# Replacements in an antibody Fv against a TNT domain-containing protein

The target is a TNT domain-containing protein from Burkholderiales, possibly a single domain of the full protein. The site considered here combines loops with parts of neighboring strands and helices.

Target sequence: MAHCRNDPYAEERKAAEAAGWKKPDGSVWWPPNRGFQGDPVATELQPGQQLDRYGSERGTFMATAGTPYTDRALAPGTDKIALLNNYEVAKAITVKAGPAIPWFGEQGLGTQFETEKSVGELVATGCLLRK

Starting Fv, with heavy and light variable domains: VH: EVKLEESGGGLVQPGGSMKLSCAASGFDIRKKSMDWVRQSPEKGLEWVAEISYDGKIPAIHYAESVKGRFTVSRDDSKSSVYLQMNSLRAEDTGIYYCSGDDFKYWGQGTLVTVSA VL: QVVLTQSPGIMSASPGEKVTITCSASSSLTNMYWFQQKPGTSPKLWIYSTSKLASGVPARFRGSGSGTSYSLTISRMEAEDAATYYCQQDLIYPLTFGGGTKLEIK

This is the structural model for those sequences.
Amino acid sequence: MAHCRNDPYAEERKAAEAAGWKKPDGSVWWPPNRGFQGDPVATELQPGQQLDRYGSERGTFMATAGTPYTDRALAPGTDKIALLNNYEVAKAITVKAGPAIPWFGEQGLGTQFETEKSVGELVATGCLLRK
Amino acid sequence: EVKLEESGGGLVQPGGSMKLSCAASGFDIRKKSMDWVRQSPEKGLEWVAEISYDGKIPAIHYAESVKGRFTVSRDDSKSSVYLQMNSLRAEDTGIYYCSGDDFKYWGQGTLVTVSA
Amino acid sequence: QVVLTQSPGIMSASPGEKVTITCSASSSLTNMYWFQQKPGTSPKLWIYSTSKLASGVPARFRGSGSGTSYSLTISRMEAEDAATYYCQQDLIYPLTFGGGTKLEIK
Repeated sequence: MAHCRNDPYAEERKAAEAAGWKKPDGSVWWPPNRGFQGDPVATELQPGQQLDRYGSERGTFMATAGTPYTDRALAPGTDKIALLNNYEVAKAITVKAGPAIPWFGEQGLGTQFETEKSVGELVATGCLLRK
Repeated sequence: EVKLEESGGGLVQPGGSMKLSCAASGFDIRKKSMDWVRQSPEKGLEWVAEISYDGKIPAIHYAESVKGRFTVSRDDSKSSVYLQMNSLRAEDTGIYYCSGDDFKYWGQGTLVTVSA
Repeated sequence: QVVLTQSPGIMSASPGEKVTITCSASSSLTNMYWFQQKPGTSPKLWIYSTSKLASGVPARFRGSGSGTSYSLTISRMEAEDAATYYCQQDLIYPLTFGGGTKLEIK
């Protein structure tokens, strides 16, 4: 779909891309808005929902299981050094949900979920099951 | 073949500042969790700070006792992590370790002494 | 925060004895880390994911537990096992360590 609309992040994304996704101090130029394209929506995930995540359980971001890697807009090389971990929702959890900002040269727009507590804490309390 | 090497410790007066460095070799710190842990006779091992990323944003956390006074940072191009310590107190005295990849690797530690 | 209480604080064991060190958590956890530290050296990862031995750790070591109760067991004490052992959780911020168990050889 060709869409010539204002993207509130487009100017920053262009600057970050031109800078190789790095700020002048050498640190990673992370996307704004905690990686959400637009305002995320409070959403209750129901038991049985399948989720996955690249990386350790100390984090709070997940995706619908099987989301294409390029739709996630993760920092370059994440799929090379982090394991993809799978989870199932066991008790309803409230998350922020929305599409990922296109960033790092990836197309984004896949649905991402941000939890309040770490994935590990959600597993410890029985809200998520490791698969 | 993995090596983490802390530096920058020493003697400092209360209220002073100090910056610790941790240089990694044989180990790609990009997209890995890196932590600072300190050790003293009184408190044993105490986690101080984490710098990692969550794939979407940087993930930085601090122990309550250092929040607002310490800043952790990283420079992935130099394979290094830093701990800027401000408003130092006597209770910050200890050996500061850099640890990486979910505590799999540890450096030798650098001594920080906060004394008048 | 999650408080990890190790027991005993200090113990001695003769060569060949079975040793059990416990770590009690104030909140339910899903795994535990254990570290070994000898004087003048940094901690070494010893056991992770509750029961998995880190590289180079002798098979006489065993980790077990769930929920709020975890343990490190040495089936037969060796002189080289004398050290301080720390448990650690990394699931709930702030990350916390136990107070340590100093294990001495008789």

Residues are numbered sequentially along each chain, not by an antibody scheme. All structures and outcomes here come from computation, and none is measured. Each design is made from and compared with the current lead, which is initially the starting Fv.

## Heavy D54G

This replacement removes an acidic side chain from CDR-H2. The starting Fv has no reliable placement on the target, so its residues have no assignable contacts. Carrying heavy D54G, the modelled complex appears less stable than that of the current lead. Placement stays uncertain, though glycine may make the loop too flexible.

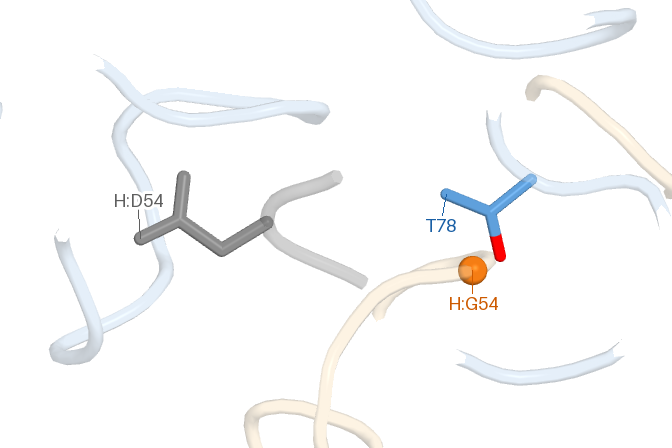
Heavy D54G near target T78, with the old binder overlaid on the new pose (old side chain gray, new orange, target residues blue). The close-ups each come from a single predicted structure, whose polar contacts are dashed; the description keeps to bonds found in a majority of the models.

## Heavy D102S

A CDR-H3 aspartate with no known partner becomes a small, neutral serine. In terms of predicted binding, heavy D102S is neither a clear gain nor a clear loss. The pose remains unresolved, and the current lead keeps its aspartate.

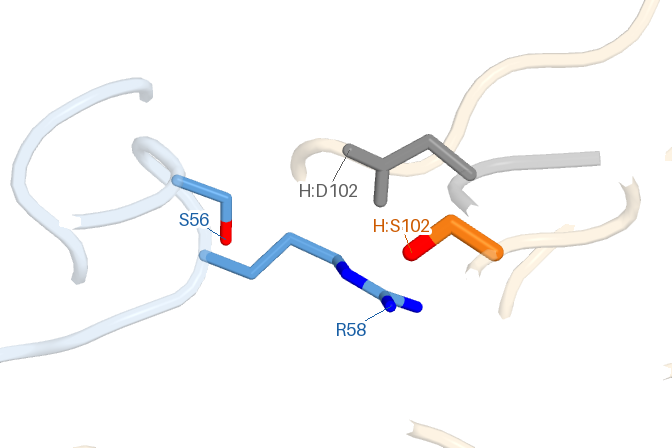
Heavy D102S with target S56 and R58.

## Heavy I57R + F103Y

A CDR-H2 isoleucine becomes a charged arginine, and a CDR-H3 phenylalanine gains a hydroxyl. Neither original residue has defined contacts. Here is what the pair does to this binder: it lowers predicted affinity. With no dependable pose, the loss cannot be traced to either replacement.

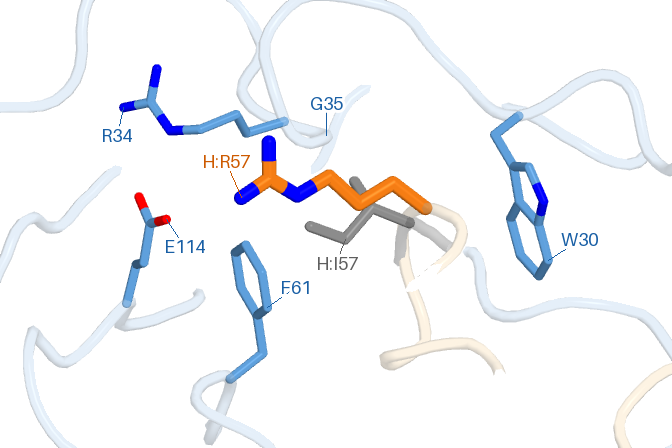
Heavy I57R with target W30, R34, G35, F61 and E114.

## Heavy Y53R + K56N

Here two CDR-H2 residues with undetermined contacts are examined: an aromatic tyrosine becomes arginine, and a lysine becomes the shorter, neutral asparagine. Predicted binding to the target is diminished. Either original side chain may be useful, but the model offers no trustworthy contacts to show which.

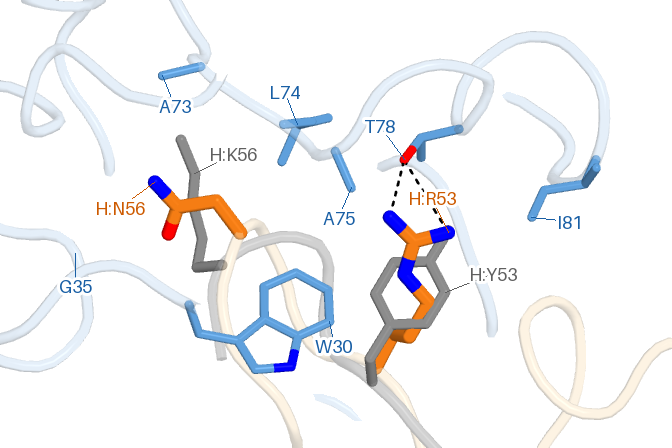
Heavy Y53R + K56N among target residues including W30, G35, A73 and I81.

## Heavy K31W + D54L

The change makes two charged residues hydrophobic, one in CDR-H1 and one in CDR-H2, both without established partners. The predicted effect is a looser hold on the target. The Fv still finds no definite position, so contacts cannot explain the result.

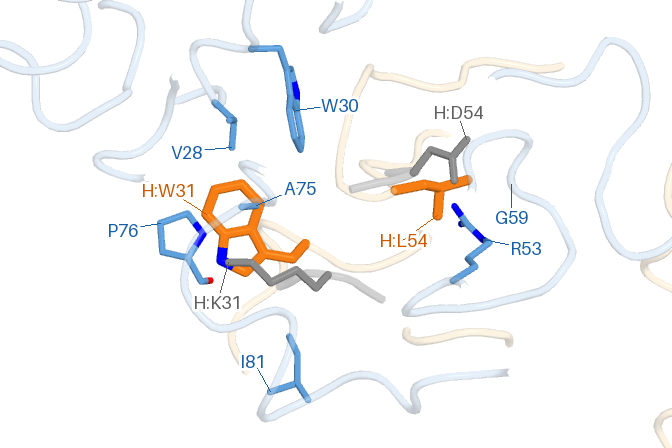
Heavy K31W + D54L with target residues including V28, W30, R53 and I81.

## Heavy S33L + D54P

A CDR-H1 serine grows to leucine, and the CDR-H2 aspartate becomes proline. What either originally touches is unknown. Carrying this pair, the complex is predicted to be less stable than that of the current lead. Added bulk or a constrained backbone could be responsible, but the pose is too uncertain to tell.

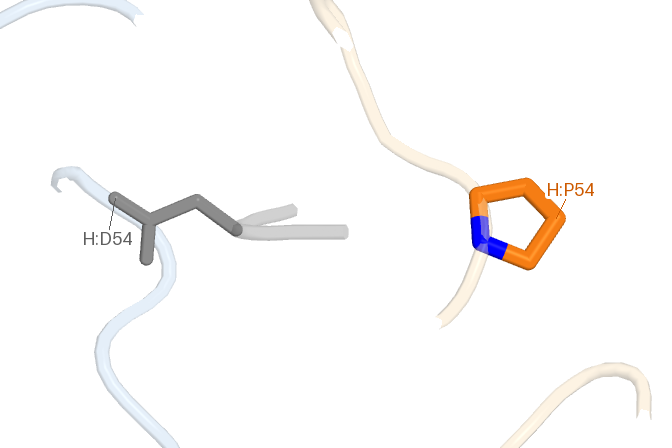
Heavy D54P, with the old binder overlaid on the new pose and no target residue near enough to draw.

## Heavy R30S + E50Y

This design removes a positive charge from CDR-H1 and a negative one from CDR-H2, neither with an identifiable partner. In terms of predicted binding, it is a step backward from the current lead. No reliable interface emerges to explain why, and the starting Fv remains the current lead.

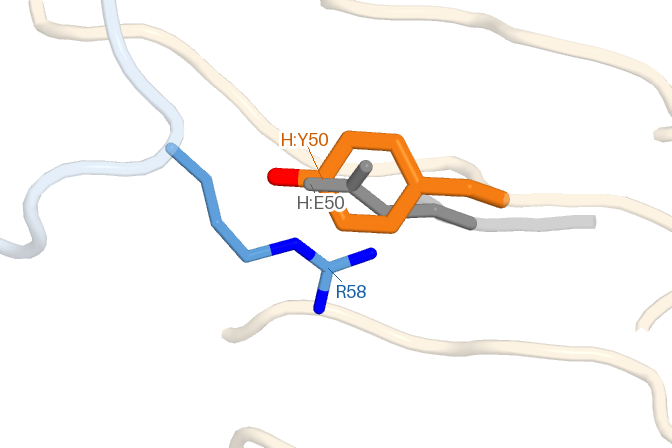
Heavy E50Y with target R58.

## Heavy K32R

A CDR-H1 lysine with unassigned contacts becomes arginine, keeping its positive charge. Here is what heavy K32R does: it raises predicted affinity, and the design becomes the current lead.

The Fv now adopts a pose in which contacts can be read. Heavy R32 only grazes target L83, which hardly explains the gain. Its broad guanidinium group may instead help organize the loop.

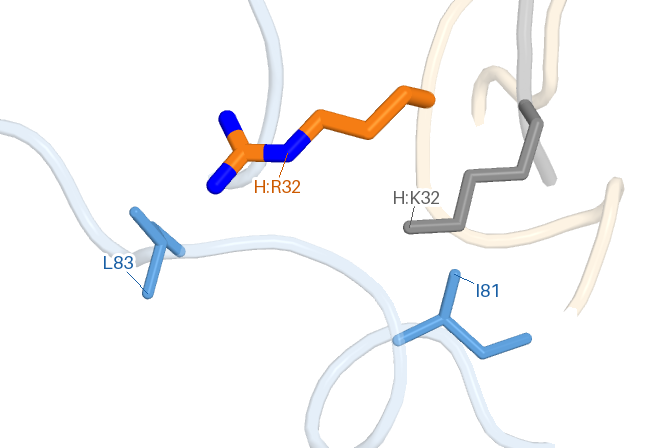
Heavy K32R with target I81 and L83.

## Heavy S33Y

Here a large aromatic residue replaces the CDR-H1 serine that hydrogen-bonds to target R58. Predicted binding is greatly diminished, and the current lead keeps its serine.

The Fv loses its well-defined placement. Tyrosine also has a hydroxyl, but carries it much farther from the backbone, so it probably both breaks the hydrogen bond and crowds the space around target R58.

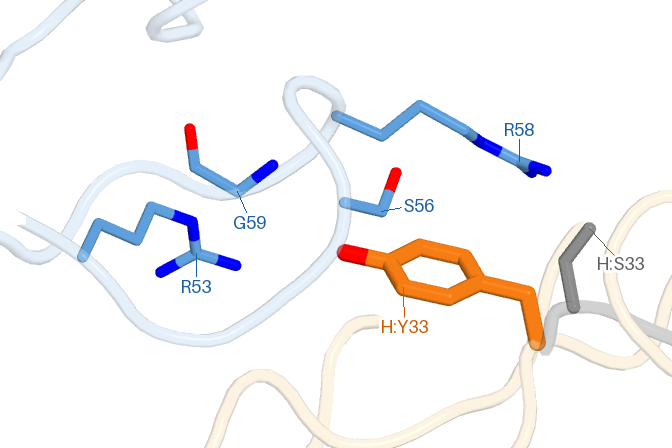
Heavy S33Y with target R53, S56, R58 and G59.

## Light L29V + D90N

The change shortens light L29 in CDR-L1, which brushes target A124, and neutralizes light D90 in CDR-L3, which forms a salt bridge with target R58. The predicted hold on the target is tighter, and both replacements enter the current lead.

Light V29 still only brushes target A124. Light N90 makes marginal contact with target R58, while heavy D102 gains a salt bridge to that arginine. Removing one acidic partner may let the arginine engage a better-placed one, although this design alone cannot separate the two replacements.

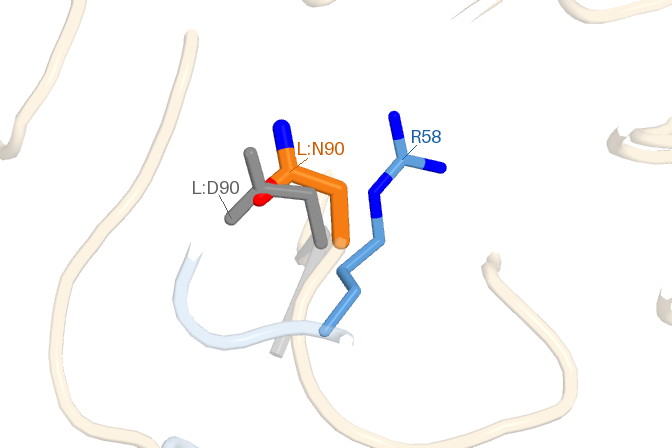
Light D90N with target R58.

## Light N90D

Light N90, in marginal contact with target R58, returns to aspartate while light V29 stays. Carrying light N90D, the modelled complex appears less stable than that of the current lead, so asparagine is retained.

The restored aspartate only skims target R58 and does not recover its salt bridge. This isolates a preference for asparagine, at least alongside light V29. A plausible reason is that a charge partly removed from water is costly unless it is well paired.

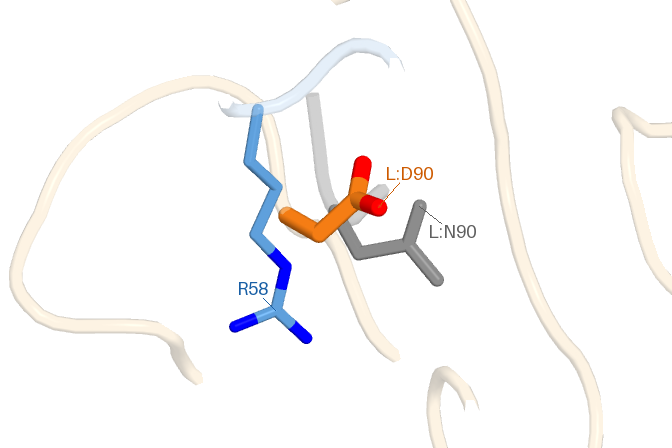
Light N90D with target R58.

## Light T30S

Light T30 in CDR-L1 rests against target V123 and A124 and hydrogen-bonds to target R130. Serine keeps its hydroxyl but drops its methyl group. In terms of predicted binding, light T30S is a large improvement, and it joins the current lead.

Light S30 preserves those contacts and adds hydrogen bonds to the backbone of target G120 and from its own backbone to target R130. Elsewhere, heavy Y53 comes to lie against target V28. The unbranched side chain probably lets the loop settle against the target helix with better hydrogen-bond geometry.

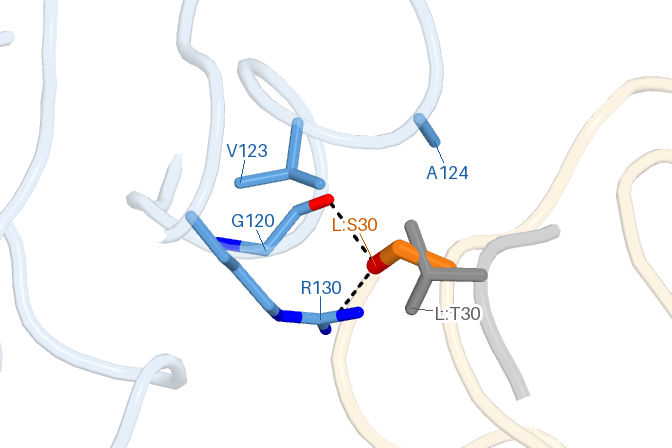
Light T30S with target G120, V123, A124 and R130.

## Heavy K31L + P58E

Heavy K31 in CDR-H1 lies against target I81, and heavy P58 in CDR-H2 against target W30. Here is what replacing them with leucine and glutamate does: it raises predicted affinity. Both replacements pass into the current lead.

Heavy L31 contacts target G77 as well as I81, while heavy E58 scarcely reaches target W30. Heavy D54 now sits against target G59 and hydrogen-bonds to the backbone and side chain of target T60. Heavy G55 loses its backbone hydrogen bond with target A75. Leucine may suit the nonpolar patch, and removing proline may let CDR-H2 shift, but neither replacement can be credited alone.

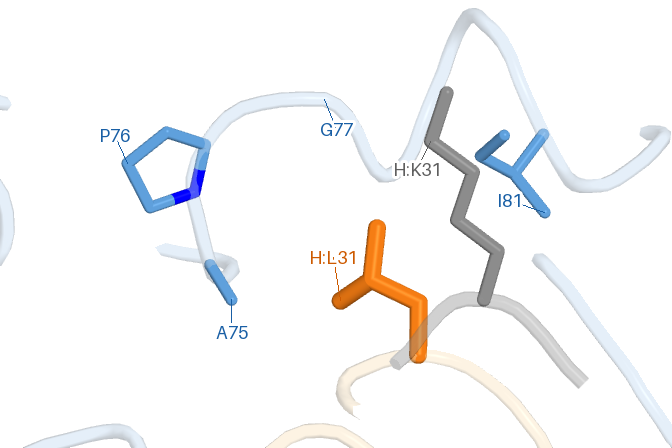
Heavy K31L with target A75, P76, G77 and I81.

## Light S30T + N31R

Here two CDR-L1 neighbors are examined. Light S30 hydrogen-bonds to target G120 and R130 and contacts target V123 and A124, while light N31 only grazes target R130. Predicted binding is diminished by the pair, and the current lead stands.

Light T30 loses the hydrogen bonds that serine added, and light R31 finds no lasting target contact. Light S28 also loses its hydrogen bond to the backbone of target A124, and light L91 its packing against target R58. The earlier single replacement points to threonine as a likely cause, though repulsion between light R31 and target R130 could contribute.

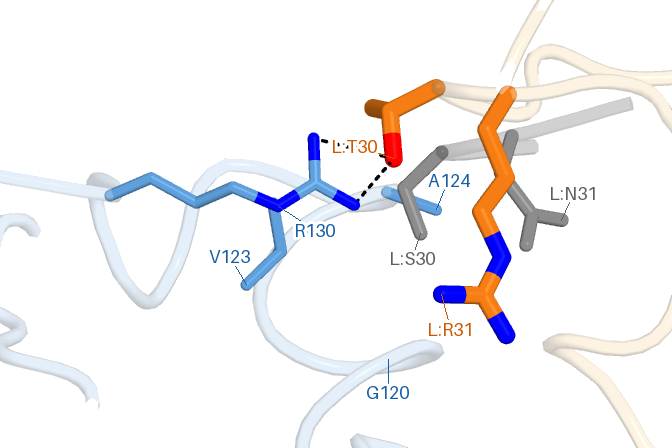
Light S30T + N31R with target G120, V123, A124 and R130.

## Heavy K31L + K32R + P58E with light L29V + T30S + D90N

The best design overall carries these six replacements. It is predicted to bind far better than the starting Fv, and its interface is modelled with confidence.

Final sequence: VH: EVKLEESGGGLVQPGGSMKLSCAASGFDIRLRSMDWVRQSPEKGLEWVAEISYDGKIEAIHYAESVKGRFTVSRDDSKSSVYLQMNSLRAEDTGIYYCSGDDFKYWGQGTLVTVSA VL: QVVLTQSPGIMSASPGEKVTITCSASSSVSNMYWFQQKPGTSPKLWIYSTSKLASGVPARFRGSGSGTSYSLTISRMEAEDAATYYCQQNLIYPLTFGGGTKLEIK

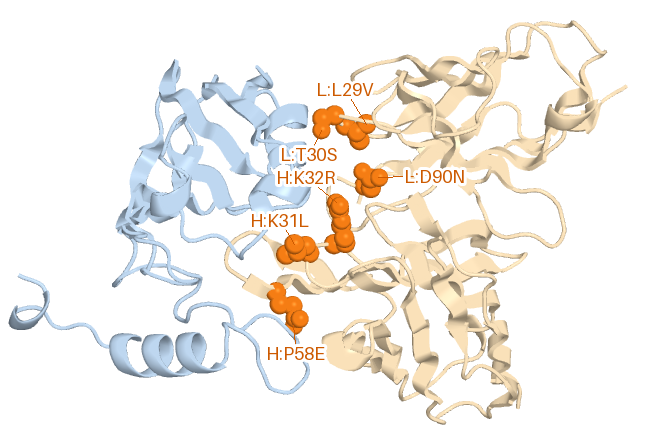
The whole final complex, with the target pale blue, the binder pale orange and side chains that differ from the start as orange spheres.

## What this target wants from a binder

The predictions favor a pocket around target R58. Heavy D35, E50 and D102 supply salt bridges, heavy S33 a hydrogen bond, and light L91, Y93 and L95 the packing. Heavy 33 does much better as serine than as tyrosine, and light 90 does better as a neutral amide than as another acid.

At the helix spanning target G120 to A124, and at nearby target R130, they favor a small, unbranched hydroxyl side chain at light 30. Near target I81 they favor arginine at heavy 32. Leucine at heavy 31 also fits there, though it is tested only together with heavy E58.

CDR-H2 carries much of the remaining interface. Acidic heavy D54 pairs with target R53 and hydrogen-bonds to target T60, while aromatic heavy Y53 covers target V28 and W30. The long heavy K56 reaches target Q112 and the backbone of target R72 and A73, and hydrophobic heavy I57 meets target R34 and F61. These contacts argue for keeping all four, although only heavy 54 is tested alone.

The predictions argue against bulk at heavy 33, threonine at light 30, a negative charge at light 90 and loss of the aspartate at heavy 54.